# A nanobody against a Eubacteriales GNAT family acetyltransferase

The starting design is a 114-residue nanobody (VHH) that sits across a strand and the neighbouring helix of its target, a GNAT family acetyltransferase from Eubacteriales. All structures and binding changes here are computational predictions, not observations.

Target sequence: MVEFSGLVKINFFKKEKFTGSCGGMCFKVESKDENSVLLATIWPGPYSSDHTPDEKKQYAEFAFSPEGLEEIQEWLEEQYQAQSALWKPVRIG

Starting design: QVQLVETGGGLVQPGGSLRLSCTASGFEFSINNMTWYRQAPGKQRELVAVIGAMRGRANYTDSVRGRFTISRDNTKNMVYLQMNSLKPEDTAVYYCNVNAYYSWGQGTQVTVSS

Computed backbone of the complex, before any changes:
């Protein structure tokens, strides 16, 4: 899993979003509610959030703080491992 | 049907403590982060605390860090908020939810007043 919390700081999210993926799990981190909340979204790839049906998306909210950003990193790792079947390609045949 | 029911609010003096409870049903509780929010009169609802599903890690807004403790019991589908060292600024209706995803419950009123 890419450790994005060491790549960007909390102030980045006042203006920007961070998107990434790991092994078929796509994710986005963005600010919400006038920079009071960090919102993390995950979904199975390969499409962007905008081209992925809402029912495939899962969300978690965190405090807008350096600690909240670190917790998002931990949450992404947890979801990647706990729901690994969702992130792997379906094999047919 | 998703249901979120908050209890445990009340009137307490500054410096006092309360423990809020949230009973959750109608969704997969054990894999979802759970969040407490609050809304004071005339203000927008704000995030207070989040607890993770898998490792149970907690995350707090700055104004409550060190005073409030969020916890969960996945066997009972319950989330708790232990509120210590309460201040008048903590007066609000408290709600639980999954990232504001579902319809809000009635909440539970917490009033901190001398």
């Amino acid at each position: 899993m890419v450790e994005f919390s060491g790549l960007v700081k909390i102030n980045f999210f006042k203006k920007e979003k961070f998107t990434g993926s790991c092994g078929g799990m796509c994710f986005k981190v963005e600010s919400k509610d006038e920079n009071s909340v960090l919102l993390a979204t995950i979904w199975p790839g390969p499409y962007s959030s905008d081209h992925t049906p809402d029912e495939k998306k899962q969300y978690a909210e965190f405090a807008f703080s350096p600690e909240g950003l670190e917790e998002i990193q931990e949450w992404l790792e947890e979801q990647y491992q706990a729901q690994s079947a969702l992130w792997k390609p379906v094999r047919i045949g | 049907q998703v249901q979120l029911v908050e209890t445990g609010g009340g009137l307490v003096q500054p410096g006092g403590s309360l423990r809020l409870s949230c009973t959750a049903s109608g969704f997969e509780f054990s894999i979802n982060n759970m969040t407490w929010y609050r809304q004071a009169p005339g203000k927008q609802r704000e995030l207070v605390a989040v607890i993770g599903a898998m490792r149970g890690r907690a995350n707090y807004t700055d104004s409550v860090r060190g005073r409030f403790t969020i916890s969960r019991d996945n066997t009972k589908n319950m989330v708790y908020l232990q509120m210590n060292s309460l201040k008048p600024e903590d007066t609000a209706v408290y709600y639980c939810n999954v990232n504001a995803y579902y319809s809000w419950g009635q909440g539970t009123q917490v009033t901190v007043s001398s």

Numbering is sequential along each chain and follows no antibody scheme. On the strand side, the binder's framework Y37 hydrogen-bonds to target E61, framework L47 lies against target E61, F62 and A63, and CDR3 residue N99 touches target A60. In CDR2, N59 hydrogen-bonds to the backbone of target A63.

The target helix is rich in glutamate. Binder R55 and R57 both form salt bridges with its E74, R57 also lies against its E71, and binder M54 rests on its E78 and A82. Each mutant is made from, and compared with, the working design, meaning the best one so far.

## CDR2 and the surface around target F62

G52T adds a side chain to binder G52, which has no steady contact with the target. The prediction is that G52T strengthens binding, and it enters the working design. Binder T52 and N59 now both rest on target F62, while binder R57 loses its salt bridge to target E74. Threonine probably fills space that glycine leaves empty beside the aromatic ring.

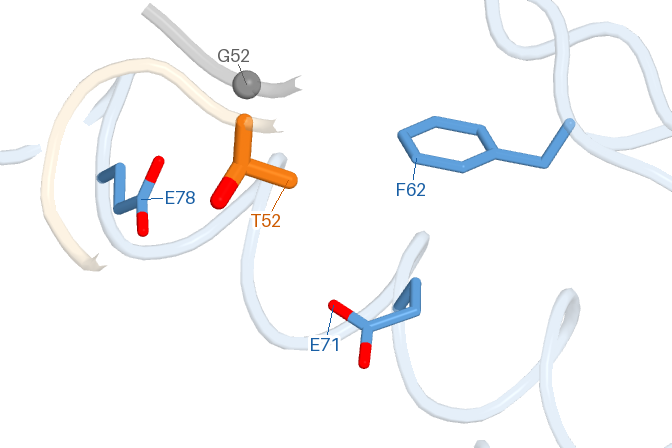
G52T near target F62, E71 and E78, with the old residue in gray, the new one in orange and target residues in blue. Only one of the repeated predictions is pictured each time, with dashes for its possible hydrogen bonds; the description keeps to bonds found in a majority of the models.

I31T, R57T and N59V come together. In the working design, binder I31 has no steady contact, R57 forms a salt bridge with target E71, and N59 touches target F62 and E71 while bonding to the A63 backbone. The change is predicted to hurt binding badly. The mutant cannot be placed reliably on the target, plausibly because it gives up both a positive charge and a hydrogen-bonding amide.

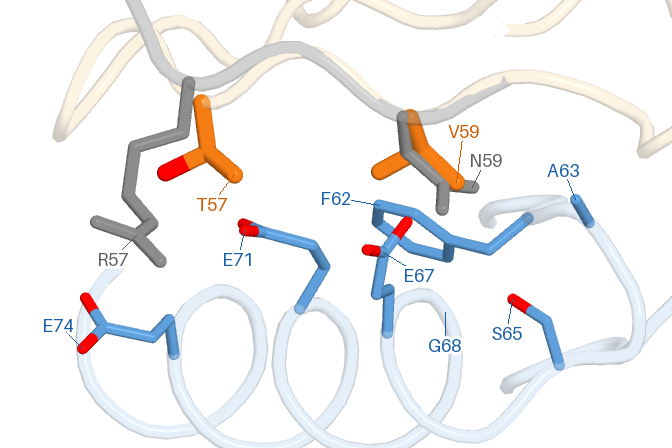
N59V and R57T laid onto the earlier design's pose, near target F62, A63, E71 and E74.

I31V, N59S and N99T alter the same I31 and N59, along with binder N99, which now lies against target Y59. With these mutations, the binder is expected to hold the target less firmly. No dependable binding mode emerges, so contacts cannot say which mutation is responsible.

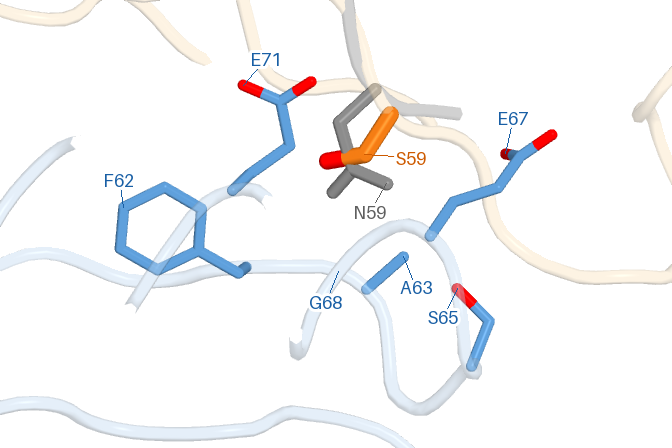
N59S beside target F62, A63, E67 and E71.

T52K, R57Y and N59D replace the binder's threonine on target F62, its arginine paired with target E71 and its asparagine bonded to target A63. Together they make predicted binding much weaker. The mutant's position is uncertain. Removing an arginine and adding an aspartate probably suits this acidic surface poorly, and lysine may be too long for position 52.

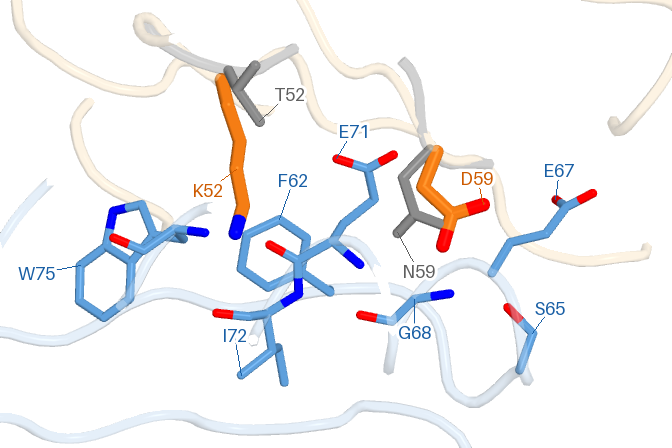
N59D and T52K laid onto the earlier design's pose, near target F62, E67, E71 and W75.

V50P puts proline in place of a binder valine that rests on target F62. Predicted affinity for the target: much worsened. The model finds no convincing placement. Proline restricts the backbone and removes its amide hydrogen, which the start of CDR2 may not accommodate in this sequence.

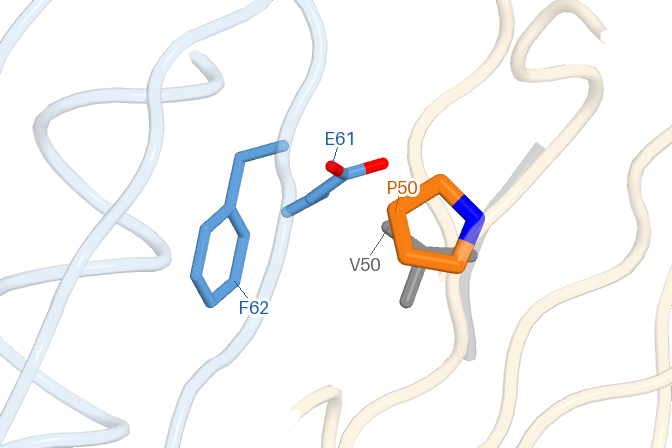
V50P beside target E61 and F62.

V50I, R55Y and A58H change that valine and two peripheral binder residues: R55 grazes target E74 and E78, and A58 grazes target E71. Against the target, the trio makes for a far worse binder in the model. No trustworthy complex results. Three bulky substitutions may crowd the interface, but their effects cannot be separated, and the working design still carries only G52T.

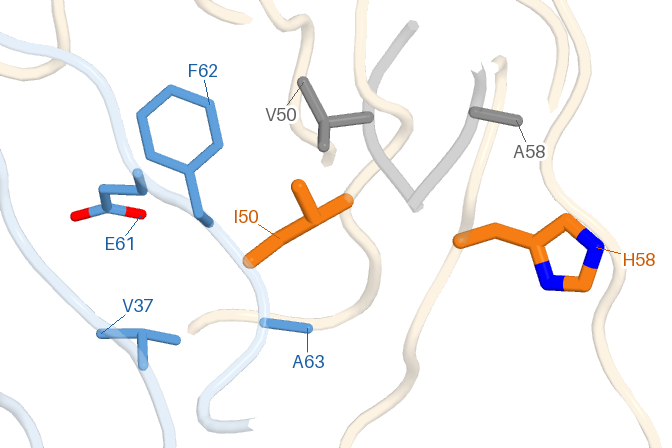
V50I and A58H with target V37, E61, F62 and A63.

## The three CDRs across strand and helix

N33L, N59S and A100L place one mutation in each CDR. Binder N33 only brushes target A60, F62 and W75, binder A100 brushes target E61, and binder N59 contacts target F62, A63 and E71. The expectation is that this set strengthens binding, and all three are carried forward.

Binder L33 now lies against target F62 and W75, and L100 against target Y59 and E61. Binder S59 touches target E67 and hydrogen-bonds with E71, while I31 gains a backbone hydrogen bond with target Q79 and contact with A82. Salt bridges from binder R57 to target E71 and from binder R65 to target E67 are lost. Leucines covering aromatic surface and a serine bonding to glutamate plausibly outweigh that loss, though no single mutation can take the credit.

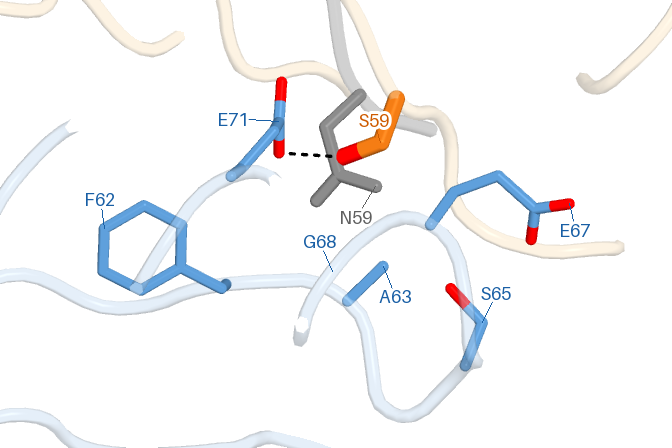
N59S among target F62, A63, E67 and E71.

I51V, R55K and Y101E follow. Binder I51 skims target E71, R55 lies against target E74 and shares a backbone hydrogen bond with it, and Y101 rests on target Y59. The change is about neutral for computed binding and is not kept. Binder V51 and K55 reproduce the old contacts, while E101 makes no steady one. This suggests that the first two swaps are conservative and the tyrosine contact is modest, although opposing effects could cancel.

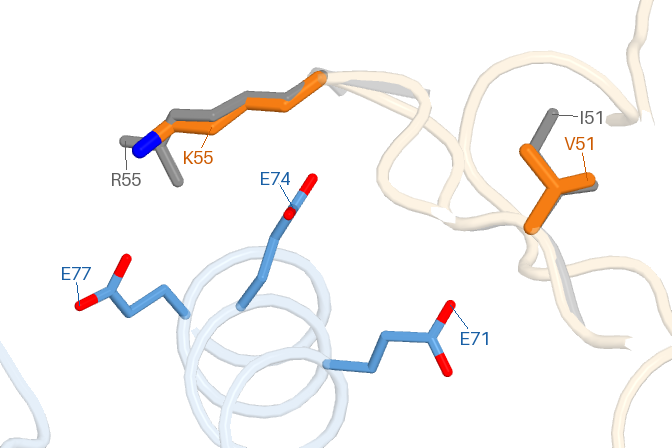
R55K and I51V with target E71, E74 and E77.

## CDR2 along the helix from target E71 to E78

A53R lengthens a binder alanine that makes a backbone hydrogen bond with target E78. With A53R, the modelled binder holds the target less firmly. The arginine touches E78, but the hydrogen bond is gone and no salt bridge replaces it. Binder I31 also loses its hold on target Q79 and A82. The long side chain probably disturbs a close backbone fit, despite its complementary charge.

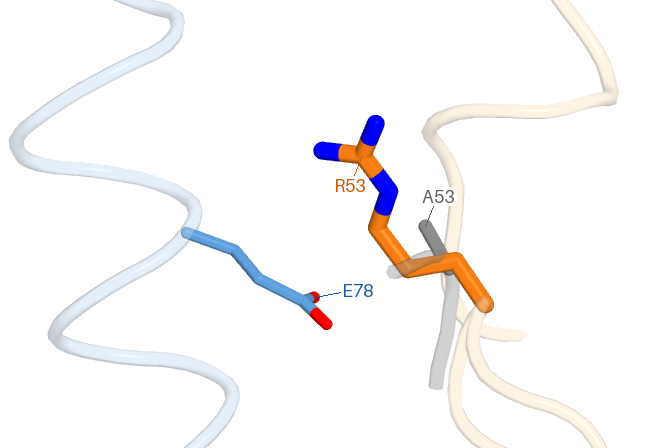
A53R beside target E78.

T52G restores the starting glycine where binder T52 now sits against target E71 and E74 and hydrogen-bonds to E74. T52G makes predicted binding weaker. Glycine scarcely reaches E71, and binder R55 loses its backbone bond with target E74. Threonine seems both to bind directly and to steady its neighbours.

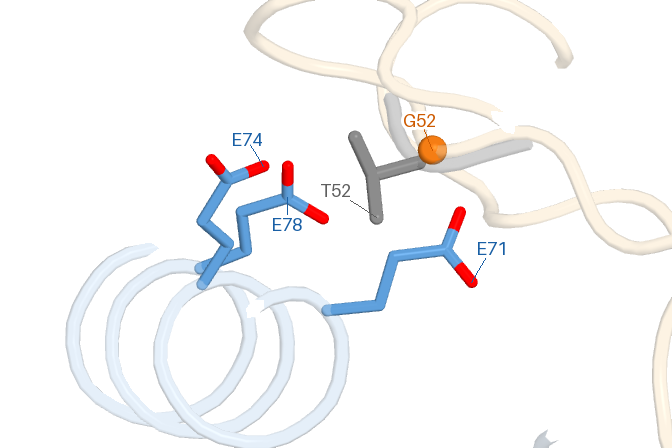
T52G with target E71, E74 and E78.

T52N, S59Y and N99D replace the binder's threonine bonded to target E74, its serine bonded to target E71, and an asparagine in faint contact with target Q58 and Y59. Computed affinity for the target: sharply worsened. The complex is too uncertain to read contacts from. Tyrosine may not fit where serine does, and aspartate adds negative charge near an acidic site.

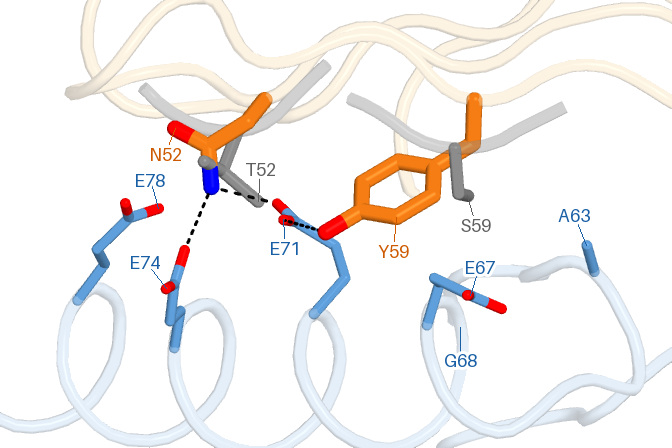
S59Y and T52N near target A63, E67, E71 and E74.

V50P is made in the current working design, where binder V50 touches target F62 and E71. Against the target, V50P makes for a far better binder by prediction, and it is carried forward. Proline keeps both contacts, and the gains appear around it: binder I51 forms a backbone hydrogen bond with target E71, T52 reaches target W75, and L47 reaches target V37. Some contacts go, including binder R55's backbone bond with target E74.

Proline may hold CDR2 in a shape that presents its backbone to the helix. The same mutation is strongly unfavorable before N33L, N59S and A100L are present, so that shape probably pays off only with the fit that one or more of them provide.

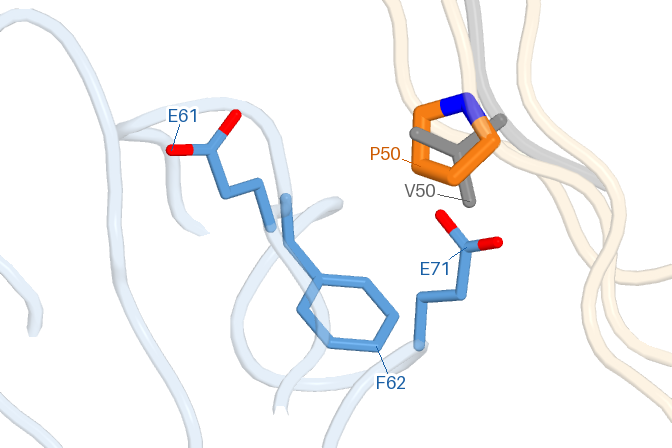
V50P with target E61, F62 and E71.

T52G is now made alongside P50, removing a binder threonine that touches target E71, E74 and W75 and hydrogen-bonds to E74. The prediction is that T52G weakens binding. Glycine only grazes target E71 and E78, and binder I51 loses its backbone bond with E71, although binder L100 picks up target Y59. Once more, threonine appears to support the surrounding loop.

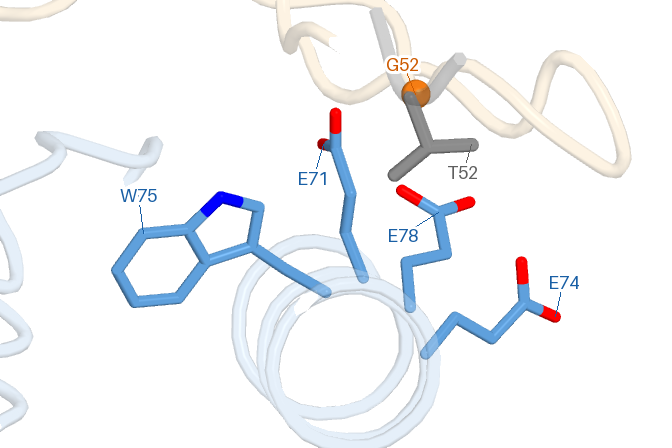
T52G beside target E71, E74, W75 and E78.

## The helix glutamates and the adjoining strand

I51V, R55E and L100G act on both sides of the site. Binder I51 has its backbone bond with target E71, R55 lies against target E74, and L100 rests on target E61. The change hurts modelled binding. Binder V51 keeps its bond and E55 even gains a backbone bond with target E74, but G100 is left just brushing target Y59. Lost leucine packing, repulsion between glutamates, or both could account for the drop.

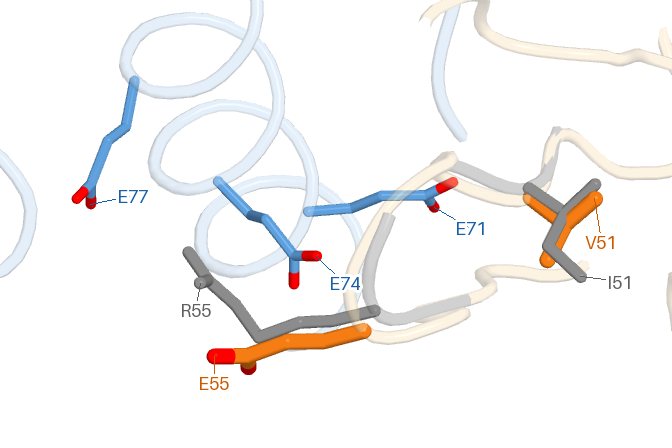
R55E and I51V near target E71, E74 and E77.

R57E reverses the charge of binder R57, which now lies across target E70, E71 and E74 and forms salt bridges with E70 and E74. With R57E, the binder is predicted to hold the target far less firmly. It has no well-defined position on the target. The likely cause is that a carboxylate facing this glutamate cluster turns attraction into repulsion.

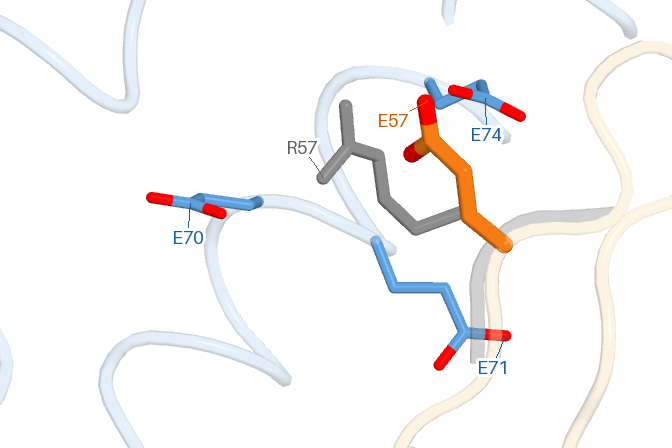
R57E laid onto the earlier design's pose, with target E70, E71 and E74.

I51K, M54R and Y101F come next. Binder I51 has a backbone bond with target E71, M54 has both packing and a backbone bond with target E78, and Y101 touches target Y59. These mutations make computed binding much weaker. Those contacts survive, and binder R54 adds a salt bridge to target E77. However, binder R55 comes away from target E74, and R57 stops lying against target E71 and E74. The new long, positive side chains may displace the existing arginines, so extra positive charge is no guarantee of a gain.

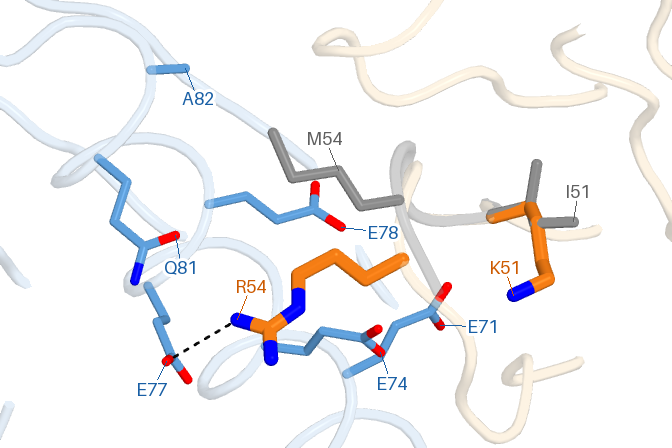
M54R and I51K with target E71, E74, E77 and E78.

M54Y, R55N and R57L replace the binder's methionine on target E78, its arginine on target E74, and the arginine bridging target E70 and E74. Expected affinity for the target: greatly worsened. The model cannot settle on a binding mode. Losing both positive charges opposite the acidic helix is a reasonable explanation, though the tyrosine may contribute.

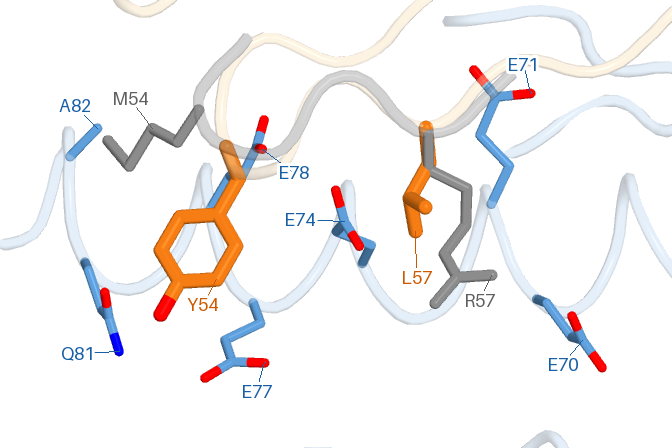
R57L and M54Y laid onto the earlier design's pose, near target E70, E71, E74 and E78.

P50Y puts a large aromatic side chain where binder P50 meets target F62 and E71. Against the target, P50Y is predicted to make for a far worse binder. Tyrosine keeps both contacts and adds hydrogen bonds to target E71 and the A63 backbone, but the binder shifts. Its I51 loses the backbone bond with target E71, T52 leaves target W75, and R57 no longer lies against target E70. The ring probably gains its own bonds by pushing the rest of CDR2 out of place.

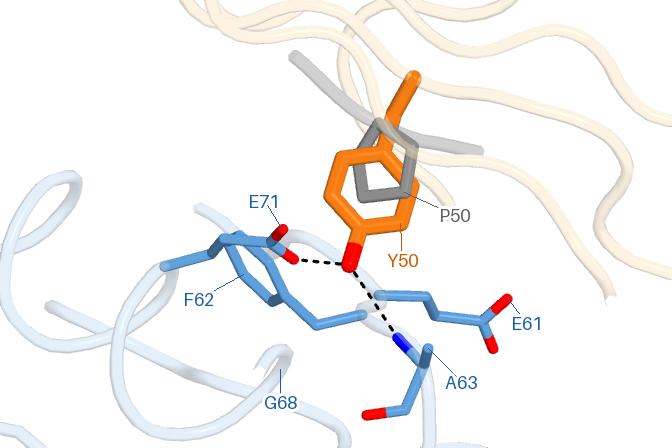
P50Y among target E61, F62, A63, G68 and E71.

R57D, A58G and L100Q change the binder's arginine paired with target E70 and E74, an alanine that skims target E71, and the leucine on target E61. The expectation is that they weaken binding severely. No reliable structure is available for the complex. Repulsion at position 57 would agree with R57E, although a looser backbone at 58 and a polar residue at 100 may add to it.

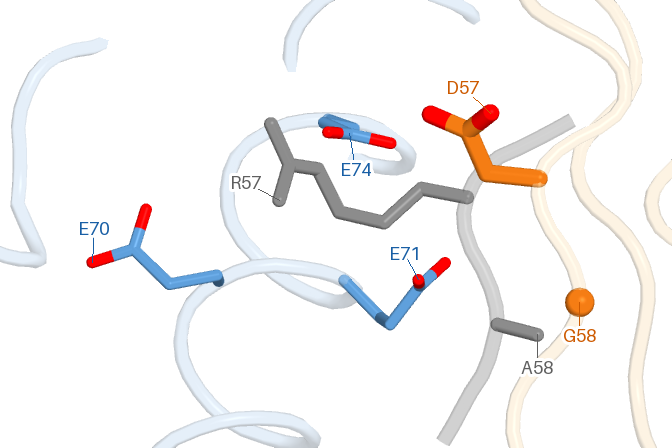
R57D and A58G beside target E70, E71 and E74.

## The whole interface

The best design overall carries N33L, V50P, G52T, N59S and A100L. It is predicted to bind far better than the starting design, and its interface is modelled with confidence.

Final design: QVQLVETGGGLVQPGGSLRLSCTASGFEFSINLMTWYRQAPGKQRELVAPITAMRGRASYTDSVRGRFTISRDNTKNMVYLQMNSLKPEDTAVYYCNVNLYYSWGQGTQVTVSS

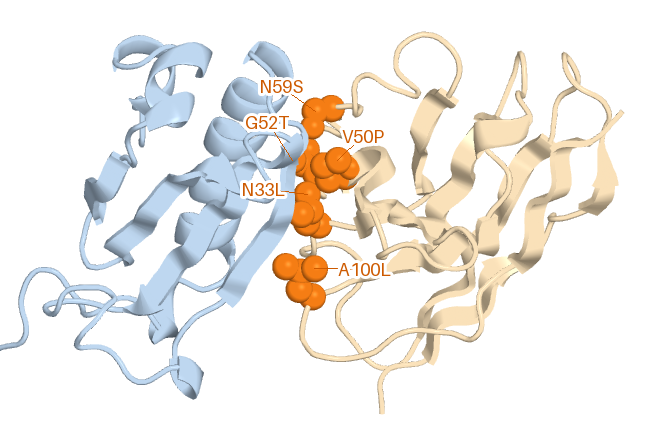
The final complex, with the target in pale blue, the binder in pale orange and side chains that differ from the start as orange spheres.

## What the target wants from a binder

Along the acidic helix, the predictions favor a close-fitting CDR2 with well-placed positive charge. Binder R57 pairs with target E70 and E74. Small hydroxyl residues suit binder positions 52 and 59, where threonine bonds to target E74 and serine to target E71 and the A63 backbone, though only the threonine is tested alone. Binder I51, A53 and M54 add backbone hydrogen bonds with target E71 and E78. Proline is favored at binder position 50, but only in the design that already has L33, S59 and L100.

Toward the strand, the predictions favor nonpolar packing: binder L33 against target F62 and W75, L47 against target V37, E61 and F62, and L100 against target E61, which also accepts a hydrogen bond from binder Y37. Binder positions 51, 55 and 101 appear more tolerant, accepting valine, lysine and glutamate together.

The predictions argue against an acidic residue at binder position 57, glycine at 52, and large side chains such as tyrosine at 50 or arginine at 53. They also disfavor adding a salt bridge or hydrogen bond when it costs CDR2 its existing fit against the helix.